The target is a glutathione transferase from Rhabditina.

Target sequence: MPSYKLTYFAVRGLAEPARLLFHLAGVPFEDERLTFGDGSWEKLKDKTPMGQMPVLNVDGFEIPQSAAITRYLARKFGFAGKTPEEEAWVDAVVDQFKDFFGEFRKLIIAQRAGKSVEEIEKLTKEVINPAVSSFFKILNGLLEKSKSGYLIGDSITFADLFIAEDMQSLKNFGFLNATEQPKIAAHLEKVYSHPKLKSYIASRPVTEI

Starting minibinder sequence: MTREEKVLKVLEEIKDMEFKDAEEFLKVLREYGLTEKDINYLKRIFGAGQQLIVNVKYYLKNQ

In silico complex, binder last:
């Protein structure tokens, strides 16, 4: 059995889908969480494959990039889709998440930079709201067709893990509520209540992202 | 009064208070009369979790 070590910051962020996947599979791993600003990342950065986190170490073999890490594990543990067509759609959903996150992170950066209320309102109206609306349309379309309550196929995949974490973050930032988006909210609750995930989710550190 | 004006007025009224976490902060905001729609507006401007408090304090110091 391989030894697994996942390294990221002490937030859910891009590492959380992989953390959830280890719990979903019942596979033990070392969950290394670096503290922002204590110098630990600065000491480690040049030793990582791409100068970035998360990084997964499998018996000394290092894999960078959150989607690559989670797909690698999902294929090993059986959560990447049951057919080549399902695998393709799972990948497409995760790619859509990455496109959306590229827009949404602009808001997080602006908030942390202390931009004015007016500047953030303009960014939200012109960039963030259109991105959220477009992404919700895609997710609602998939969930409307779903008979299982999961995004692709009849069982949970790593696409559900990425989307649930992203939607929890959007909820934290005031962009998601059950009255306006009942299908998306129901999907988040379905993933978070999964028998293999709920205990870890209840006990994990609470973070904005 | 606009939602922005209402939210910012309440933030000014509580500017000298300290909060241990975001849960306590949001509870106080609700006690001062902010609705969930007002709270969501605040989060969209200032963020979430502990960072919400940090960003609000920064805003209040620099206005």
């Amino acid at each position: 059995m391989p030894s697994y070590k996942l390294t990221y910051f002490a937030v859910r962020g891009l590492a959380e889908p992989a953390r959830l996947l280890f719990h979903l599979a019942g596979v033990p791993f070392e969950d290394e969480r670096l503290t922002f600003g204590d110098g630990s990342w600065e000491k480690l950065k040049d030793k990582t494959p791409m100068g970035q986190m998360p990084v997964l170490n499998v018996d000394g073999f290092e894999i960078p990039q959150s989607a690559a890490i989670t797909r690698y594990l999902a294929r090993k543990f059986g959560f990447a889709g049951k057919t080549p067509e399902e695998e393709a759609w799972v990948d497409a959903v995760v790619d859509q998440f990455k496109d959306f996150f590229g827009e949404f992170r602009k808001l997080i950066i602006a908030q942390r930079a202390g931009k004015s209320v007016e500047e953030i309102e303009k960014l939200t109206k012109e960039v963030i709201n259109p991105a959220v609306s477009s992404f919700f349309k895609i997710l609602n379309g998939l969930l409307e067709k779903s008979k299982s309550g999961y995004l692709i196929g009849d069982s949970i995949t790593f696409a559900d893990l990425f989307i649930a974490e992203d939607m929890q973050s959007l909820k934290n930032f005031g962009f998601l509520n059950a009255t306006e988006q009942p299908k998306i909210a129901a999907h988040l609750e379905k993933v978070y209540s999964h028998p293999k995930l709920k205990s870890y989710i209840a006990s994990r550190p609470v973070t904005e992202i | 009064m606009t939602r922005e004006e209402k939210v910012l007025k309440v933030l000014e009224e509580i500017k000298d208070m300290e909060f241990k976490d975001a849960e306590e902060f949001l509870k106080v905001l609700r006690e001062y009369g902010l609705t969930e729609k007002d709270i969501n507006y605040l989060k969209r401007i200032f963020g979430a979790g502990q960072q919400l408090i940090v960003n609000v304090k920064y805003y209040l110091k620099n206005q």

Every structure and outcome here reflects a computational model's view of the interface, and none is a laboratory measurement.

## Design 1: G47H

Should I prioritize G47H when choosing which binders to make?

Prediction: No, deprioritize it; predicted binding falls sharply against the parent (the best design so far, here the starting sequence). The binder's G47 sits in a loop and just grazes the target's Q111 and F173. With histidine there, the model cannot place the binder reliably. Glycine has no side chain, so the likely problem is a lack of room or a loss of backbone freedom.

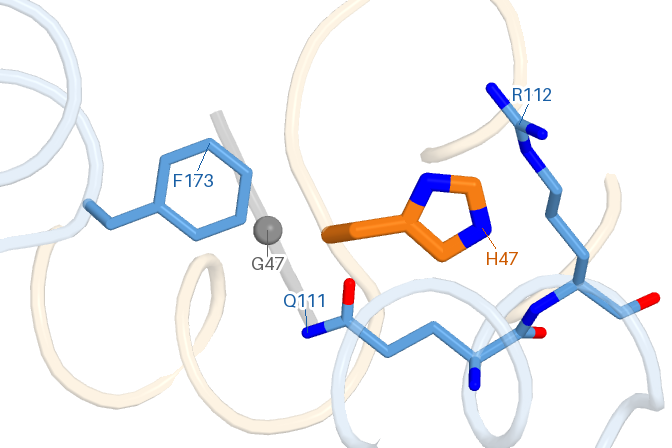
G47H beside target Q111, R112 and F173, with the old residue in gray, the new side chain in orange and target residues in blue. Dashes in these pictures mark polar contacts in a single prediction; only those that persist from model to model count as bonds in the text.

## Design 2: Y58R

Does Y58R leave binding unchanged?

Prediction: No, computed binding goes up, and this design becomes the parent. In the binder's helix 4, arginine rests against the target's G114, as tyrosine does. The binder's N55 gains a hydrogen bond to the backbone of target Q111, while its Y41 loses packing against target E121. The more flexible side chain may let helix 4 settle better.

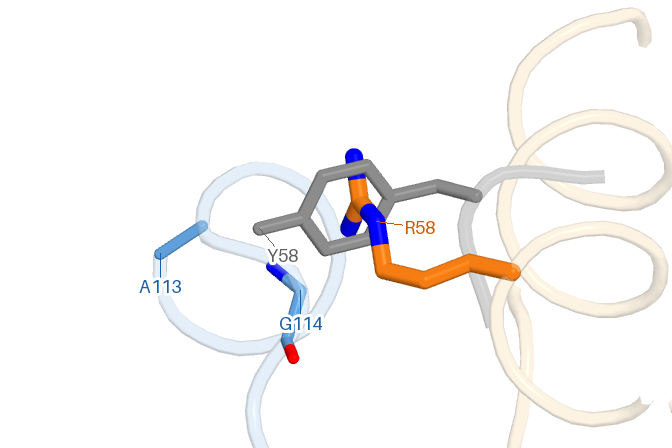
Y58R next to target A113 and G114.

## Design 3: L42A

Imagine a binder that differs from the parent only by L42A. How would its affinity compare?

Prediction: Expected affinity is higher, so L42A is carried forward with Y58R. Neither leucine nor alanine at this helix 3 position touches the target consistently, and the contacts do not explain the gain.

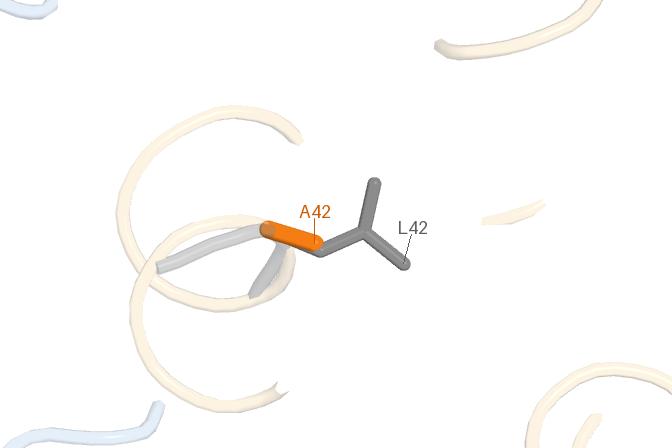
L42A, with no target residue near enough to be drawn.

## Design 4: A48K

Is A48K a substitution to prioritize?

Prediction: No, modelled binding drops steeply. The binder's loop residue A48 nestles against the target's N172, F173 and E208. Lysine could in principle pair with that glutamate, yet no dependable bound arrangement emerges. The site is probably too tight for a long side chain.

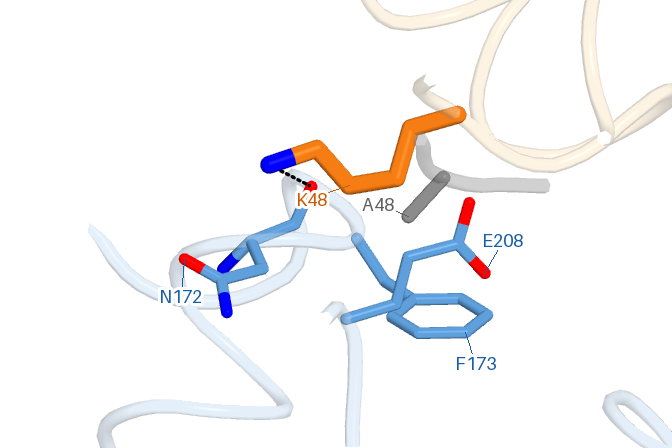
A48K with target N172, F173 and E208.

## Design 5: A48W

Does binding stay the same with A48W?

Prediction: No, it is predicted to go far down. Tryptophan keeps alanine's contacts with target F173 and E208 and reaches I209, but loses N172. Since an aromatic ring and a charged chain both fare badly here, size is the likeliest shared cause.

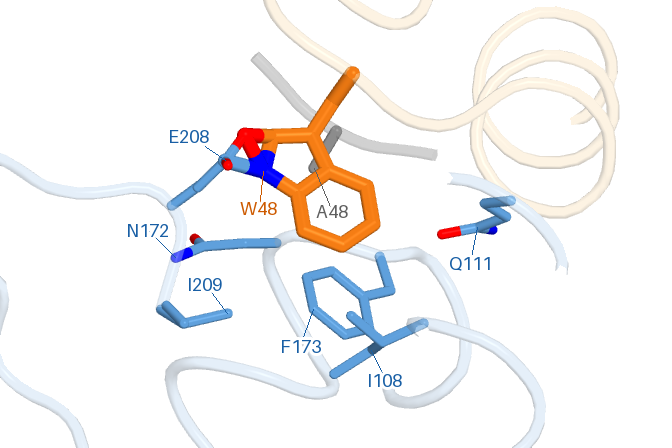
A48W among target residues including N172, F173, E208 and I209.

## Design 6: R58V

Suppose R58V is the only change to the parent. How would affinity compare?

Prediction: Computed affinity is lower. Arginine lies against the target's G114, whereas valine only brushes R112, A113 and G114. Elsewhere, the binder's E4 and L8 gain contact with target V117, but its K43 loses a backbone hydrogen bond to target Q111. Valine may be too short, and its branching close to the backbone suits helices poorly.

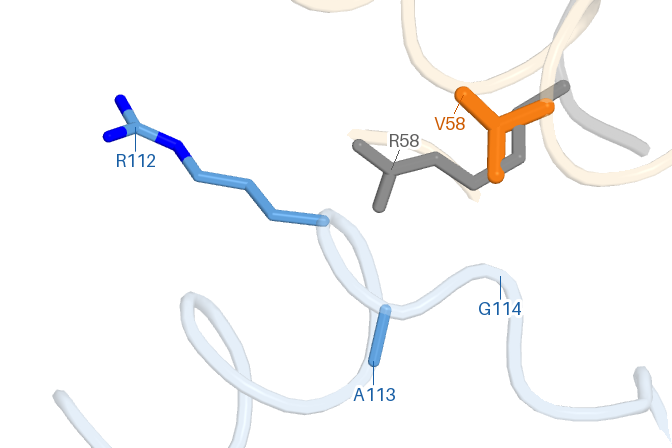
R58V near target R112, A113 and G114, with the old binder laid onto the new pose.

## Design 7: R44V

Should R44V be high on my list of binders to make?

Prediction: No, expected binding falls. In helix 3, the binder's R44 lies along target G174 and F175, hydrogen bonds to the backbone of G174, and uses its own backbone to bond with Q111 and F173. Valine keeps the Q111 bond and touches target L107, F173 and F175, but loses the bonds to F173 and G174. Hydrophobic contact apparently cannot replace them, even with a new salt bridge from binder K43 to target E208.

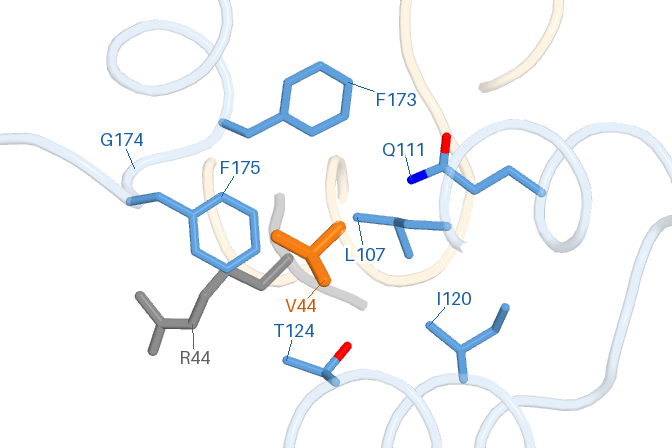
R44V with target residues including L107, Q111, F173, G174 and F175.

## Design 8: R58E

Is binding unaffected by R58E?

Prediction: No, modelled binding goes down. Glutamate gives up arginine's contact with target G114 and finds no lasting partner, and the binder's N55 loses its bond to the backbone of target Q111. A negative charge may be unwelcome near the backbone carbonyl oxygens at the end of this target helix.

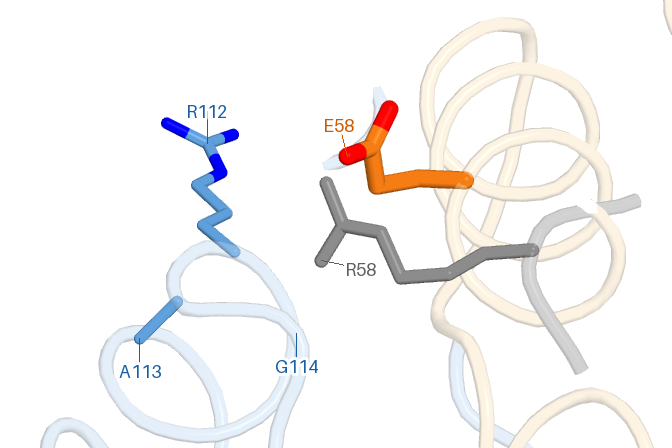
R58E beside target R112, A113 and G114.

## Design 9: N40I

Picture the parent with N40I as its only change. Where would affinity stand?

Prediction: Predicted affinity is much lower. Like asparagine, isoleucine at this helix 3 position touches target G174, but its neighbours shift. The binder's K43 comes away from target F173 and G174, and its R44 loses the backbone bond with F173. The branched, nonpolar side chain seems to disturb how the helix meets the target's loop.

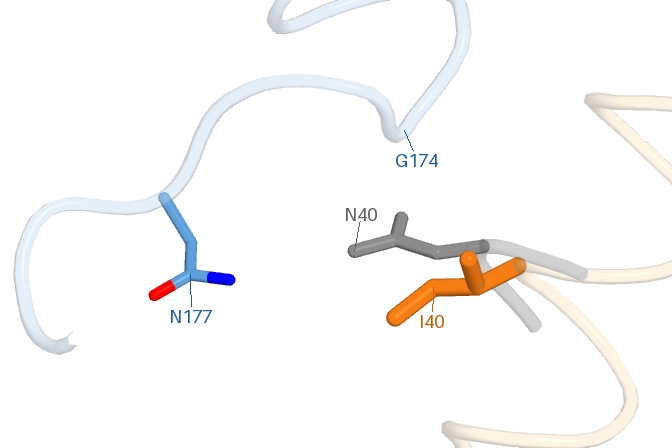
N40I near target G174 and N177.

## Design 10: N40Y

Does N40Y deserve priority?

Prediction: No, computed binding falls a long way. Tyrosine extends beyond target G174 to N172 and F173. However, the binder's K43 and R44 both lose their packing against G174, and the backbone-to-backbone bond between R44 and F173 gives way to a different hydrogen bond. As with isoleucine, a bulkier residue appears to unseat its neighbours.

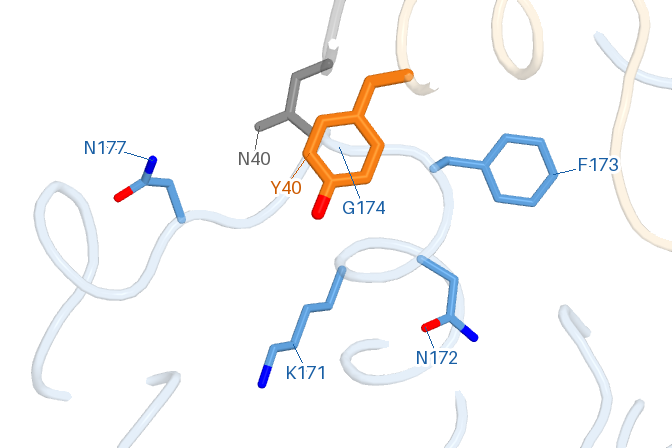
N40Y with target K171, N172, F173, G174 and N177.

## Design 11: G47Q

Does G47Q leave binding as it is?

Prediction: No, binding is expected to be far weaker. Glycine's light touch on target Q111 and F173 is replaced by a complex the model cannot settle on. Glutamine is flexible and uncharged, which suggests that the difficulty lies in having a sizeable side chain here at all.

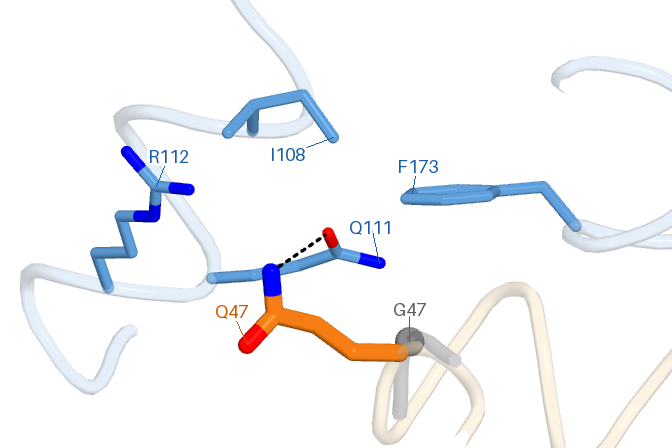
G47Q among target I108, Q111, R112 and F173.

## Design 12: K43A

If a design differs from the parent only by K43A, how would its affinity compare?

Prediction: Modelled affinity is lower. In helix 3, alanine keeps lysine's backbone hydrogen bond to target Q111 and its contact with F173, but no longer reaches G174. The binder's A48 also loses contact with F173, and its N55 loses the bond to Q111, although I45 and A48 gain backbone bonds to the target. Lysine's long chain probably helps cover the target's loop.

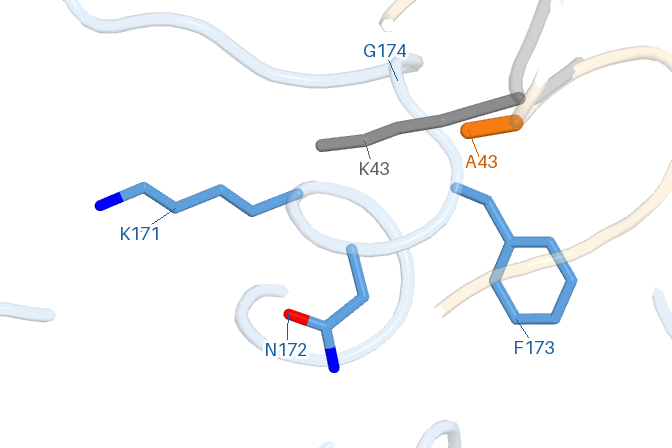
K43A beside target K171, N172, F173 and G174.

## Design 13: E4K

Should I prioritize a binder carrying E4K?

Prediction: Yes, predicted binding rises, and E4K joins Y58R and L42A in the parent. In helix 1, the binder's E4 sits close to the similarly negative target E121. Lysine instead lies against E121 and forms salt bridges with both it and target E118. The binder's Y41 also regains packing against E121, though its N55 loses the bond to target Q111. Turning repulsion into attraction is the likely source of the gain.

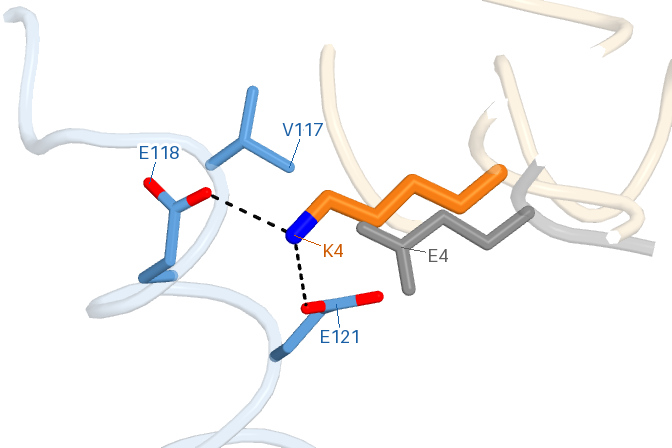
E4K with target V117, E118 and E121.

## Design 14: G47R

Is binding the same after G47R?

Prediction: No, computed binding goes down sharply. Where glycine only skims target Q111, F173 and E208, arginine presses against them and forms a salt bridge with E208. It also approaches the target's positive R112, and the binder's K43 and I45 lose their backbone bonds to Q111. Together with histidine and glutamine, this points to a loop that needs glycine's small size or flexibility.

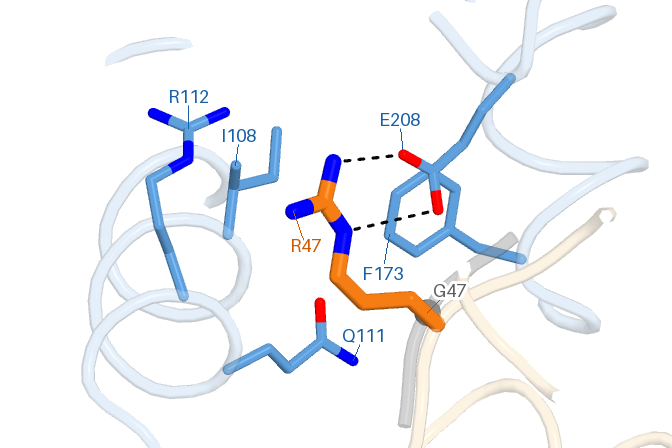
G47R among target I108, Q111, R112, F173 and E208.

## Design 15: R58L

Imagine changing the parent by R58L alone. How would affinity compare?

Prediction: Expected affinity is comparable, and the parent keeps R58. In this parent, arginine hydrogen bonds to the backbone of target Q111 and R112, while leucine leans on G114 instead. A positive charge therefore seems dispensable. Leucine is longer than valine, uncharged and well suited to helices, which may let packing substitute for those bonds.

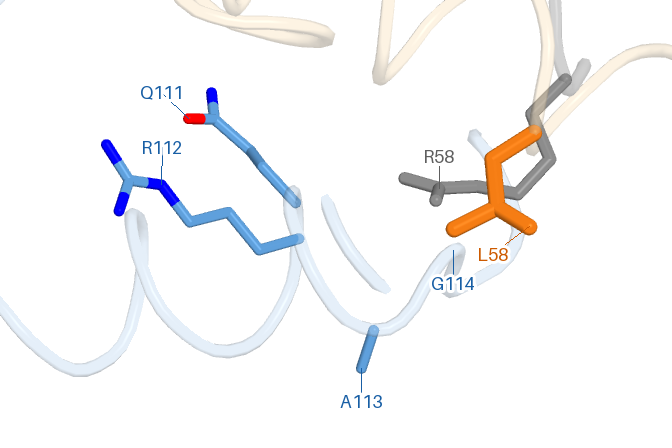
R58L next to target Q111, R112, A113 and G114.

## Design 16: I45W

Is I45W worth prioritizing?

Prediction: No, modelled binding falls. In helix 3, the binder's I45 fits against target V117, I120 and E121. Tryptophan keeps the backbone bond to target Q111 and adds a hydrogen bond to E121, but loses I120. Meanwhile, the binder's Y41 loses its own hydrogen bond and packing with E121. The large ring appears to fit the patch less well and to displace Y41.

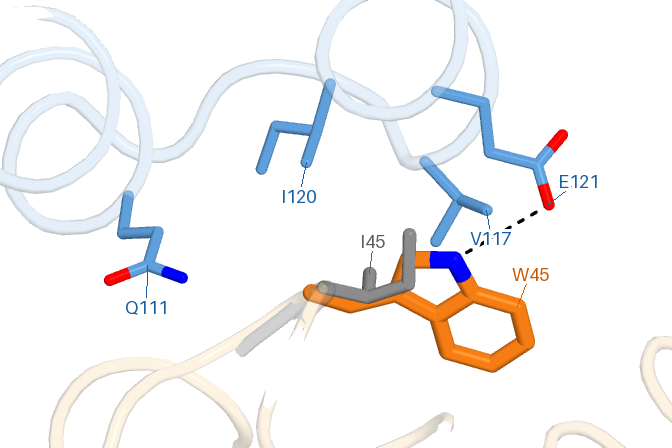
I45W with target Q111, V117, I120 and E121.

## The overall result

Design 13, which carries E4K, L42A and Y58R, ranks highest, and it is predicted to bind far better than the starting binder. Its interface is modelled with confidence.

Final sequence: MTRKEKVLKVLEEIKDMEFKDAEEFLKVLREYGLTEKDINYAKRIFGAGQQLIVNVKRYLKNQ

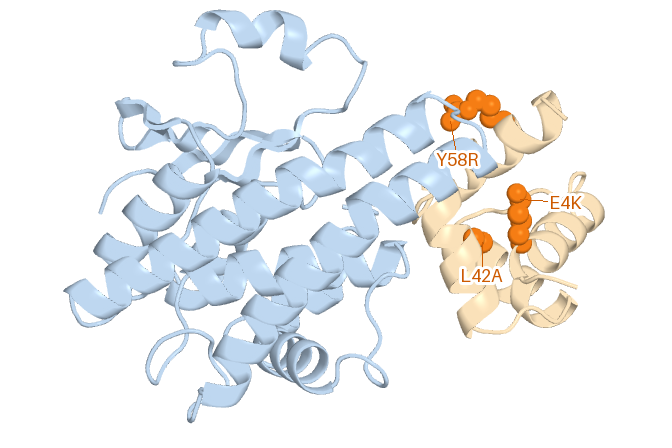
The whole final complex, with the target in pale blue, the binder in pale orange and the side chains that differ from the start as orange spheres.

## What does this target want from a binder?

The predictions favor an interface built on the binder's helix 3 and the loop after it. A small polar N40 and the long K43 and R44 meet the target around F173 and G174, while the backbones of K43, R44 and I45 bond to target Q111. A medium-sized hydrophobic residue at binder position 45 covers target V117 and I120, and the binder's aromatic F46 and Y59 also touch V117. The loop does best with glycine at 47 and alanine at 48.

Around this core, the predictions favor a positive residue at binder position 4, facing target E118 and E121, with the binder's Y41 also bonding to E121. Arginine and leucine serve about equally at binder position 58, and alanine is preferred to leucine at 42 despite having no consistent target contact.

They argue against bulkier residues at binder positions 40, 45, 47 and 48, short ones at 43 and 44, valine at 58, and glutamate at 4 or 58. A new contact is often a poor trade when it disturbs the backbone hydrogen bonds of helix 3.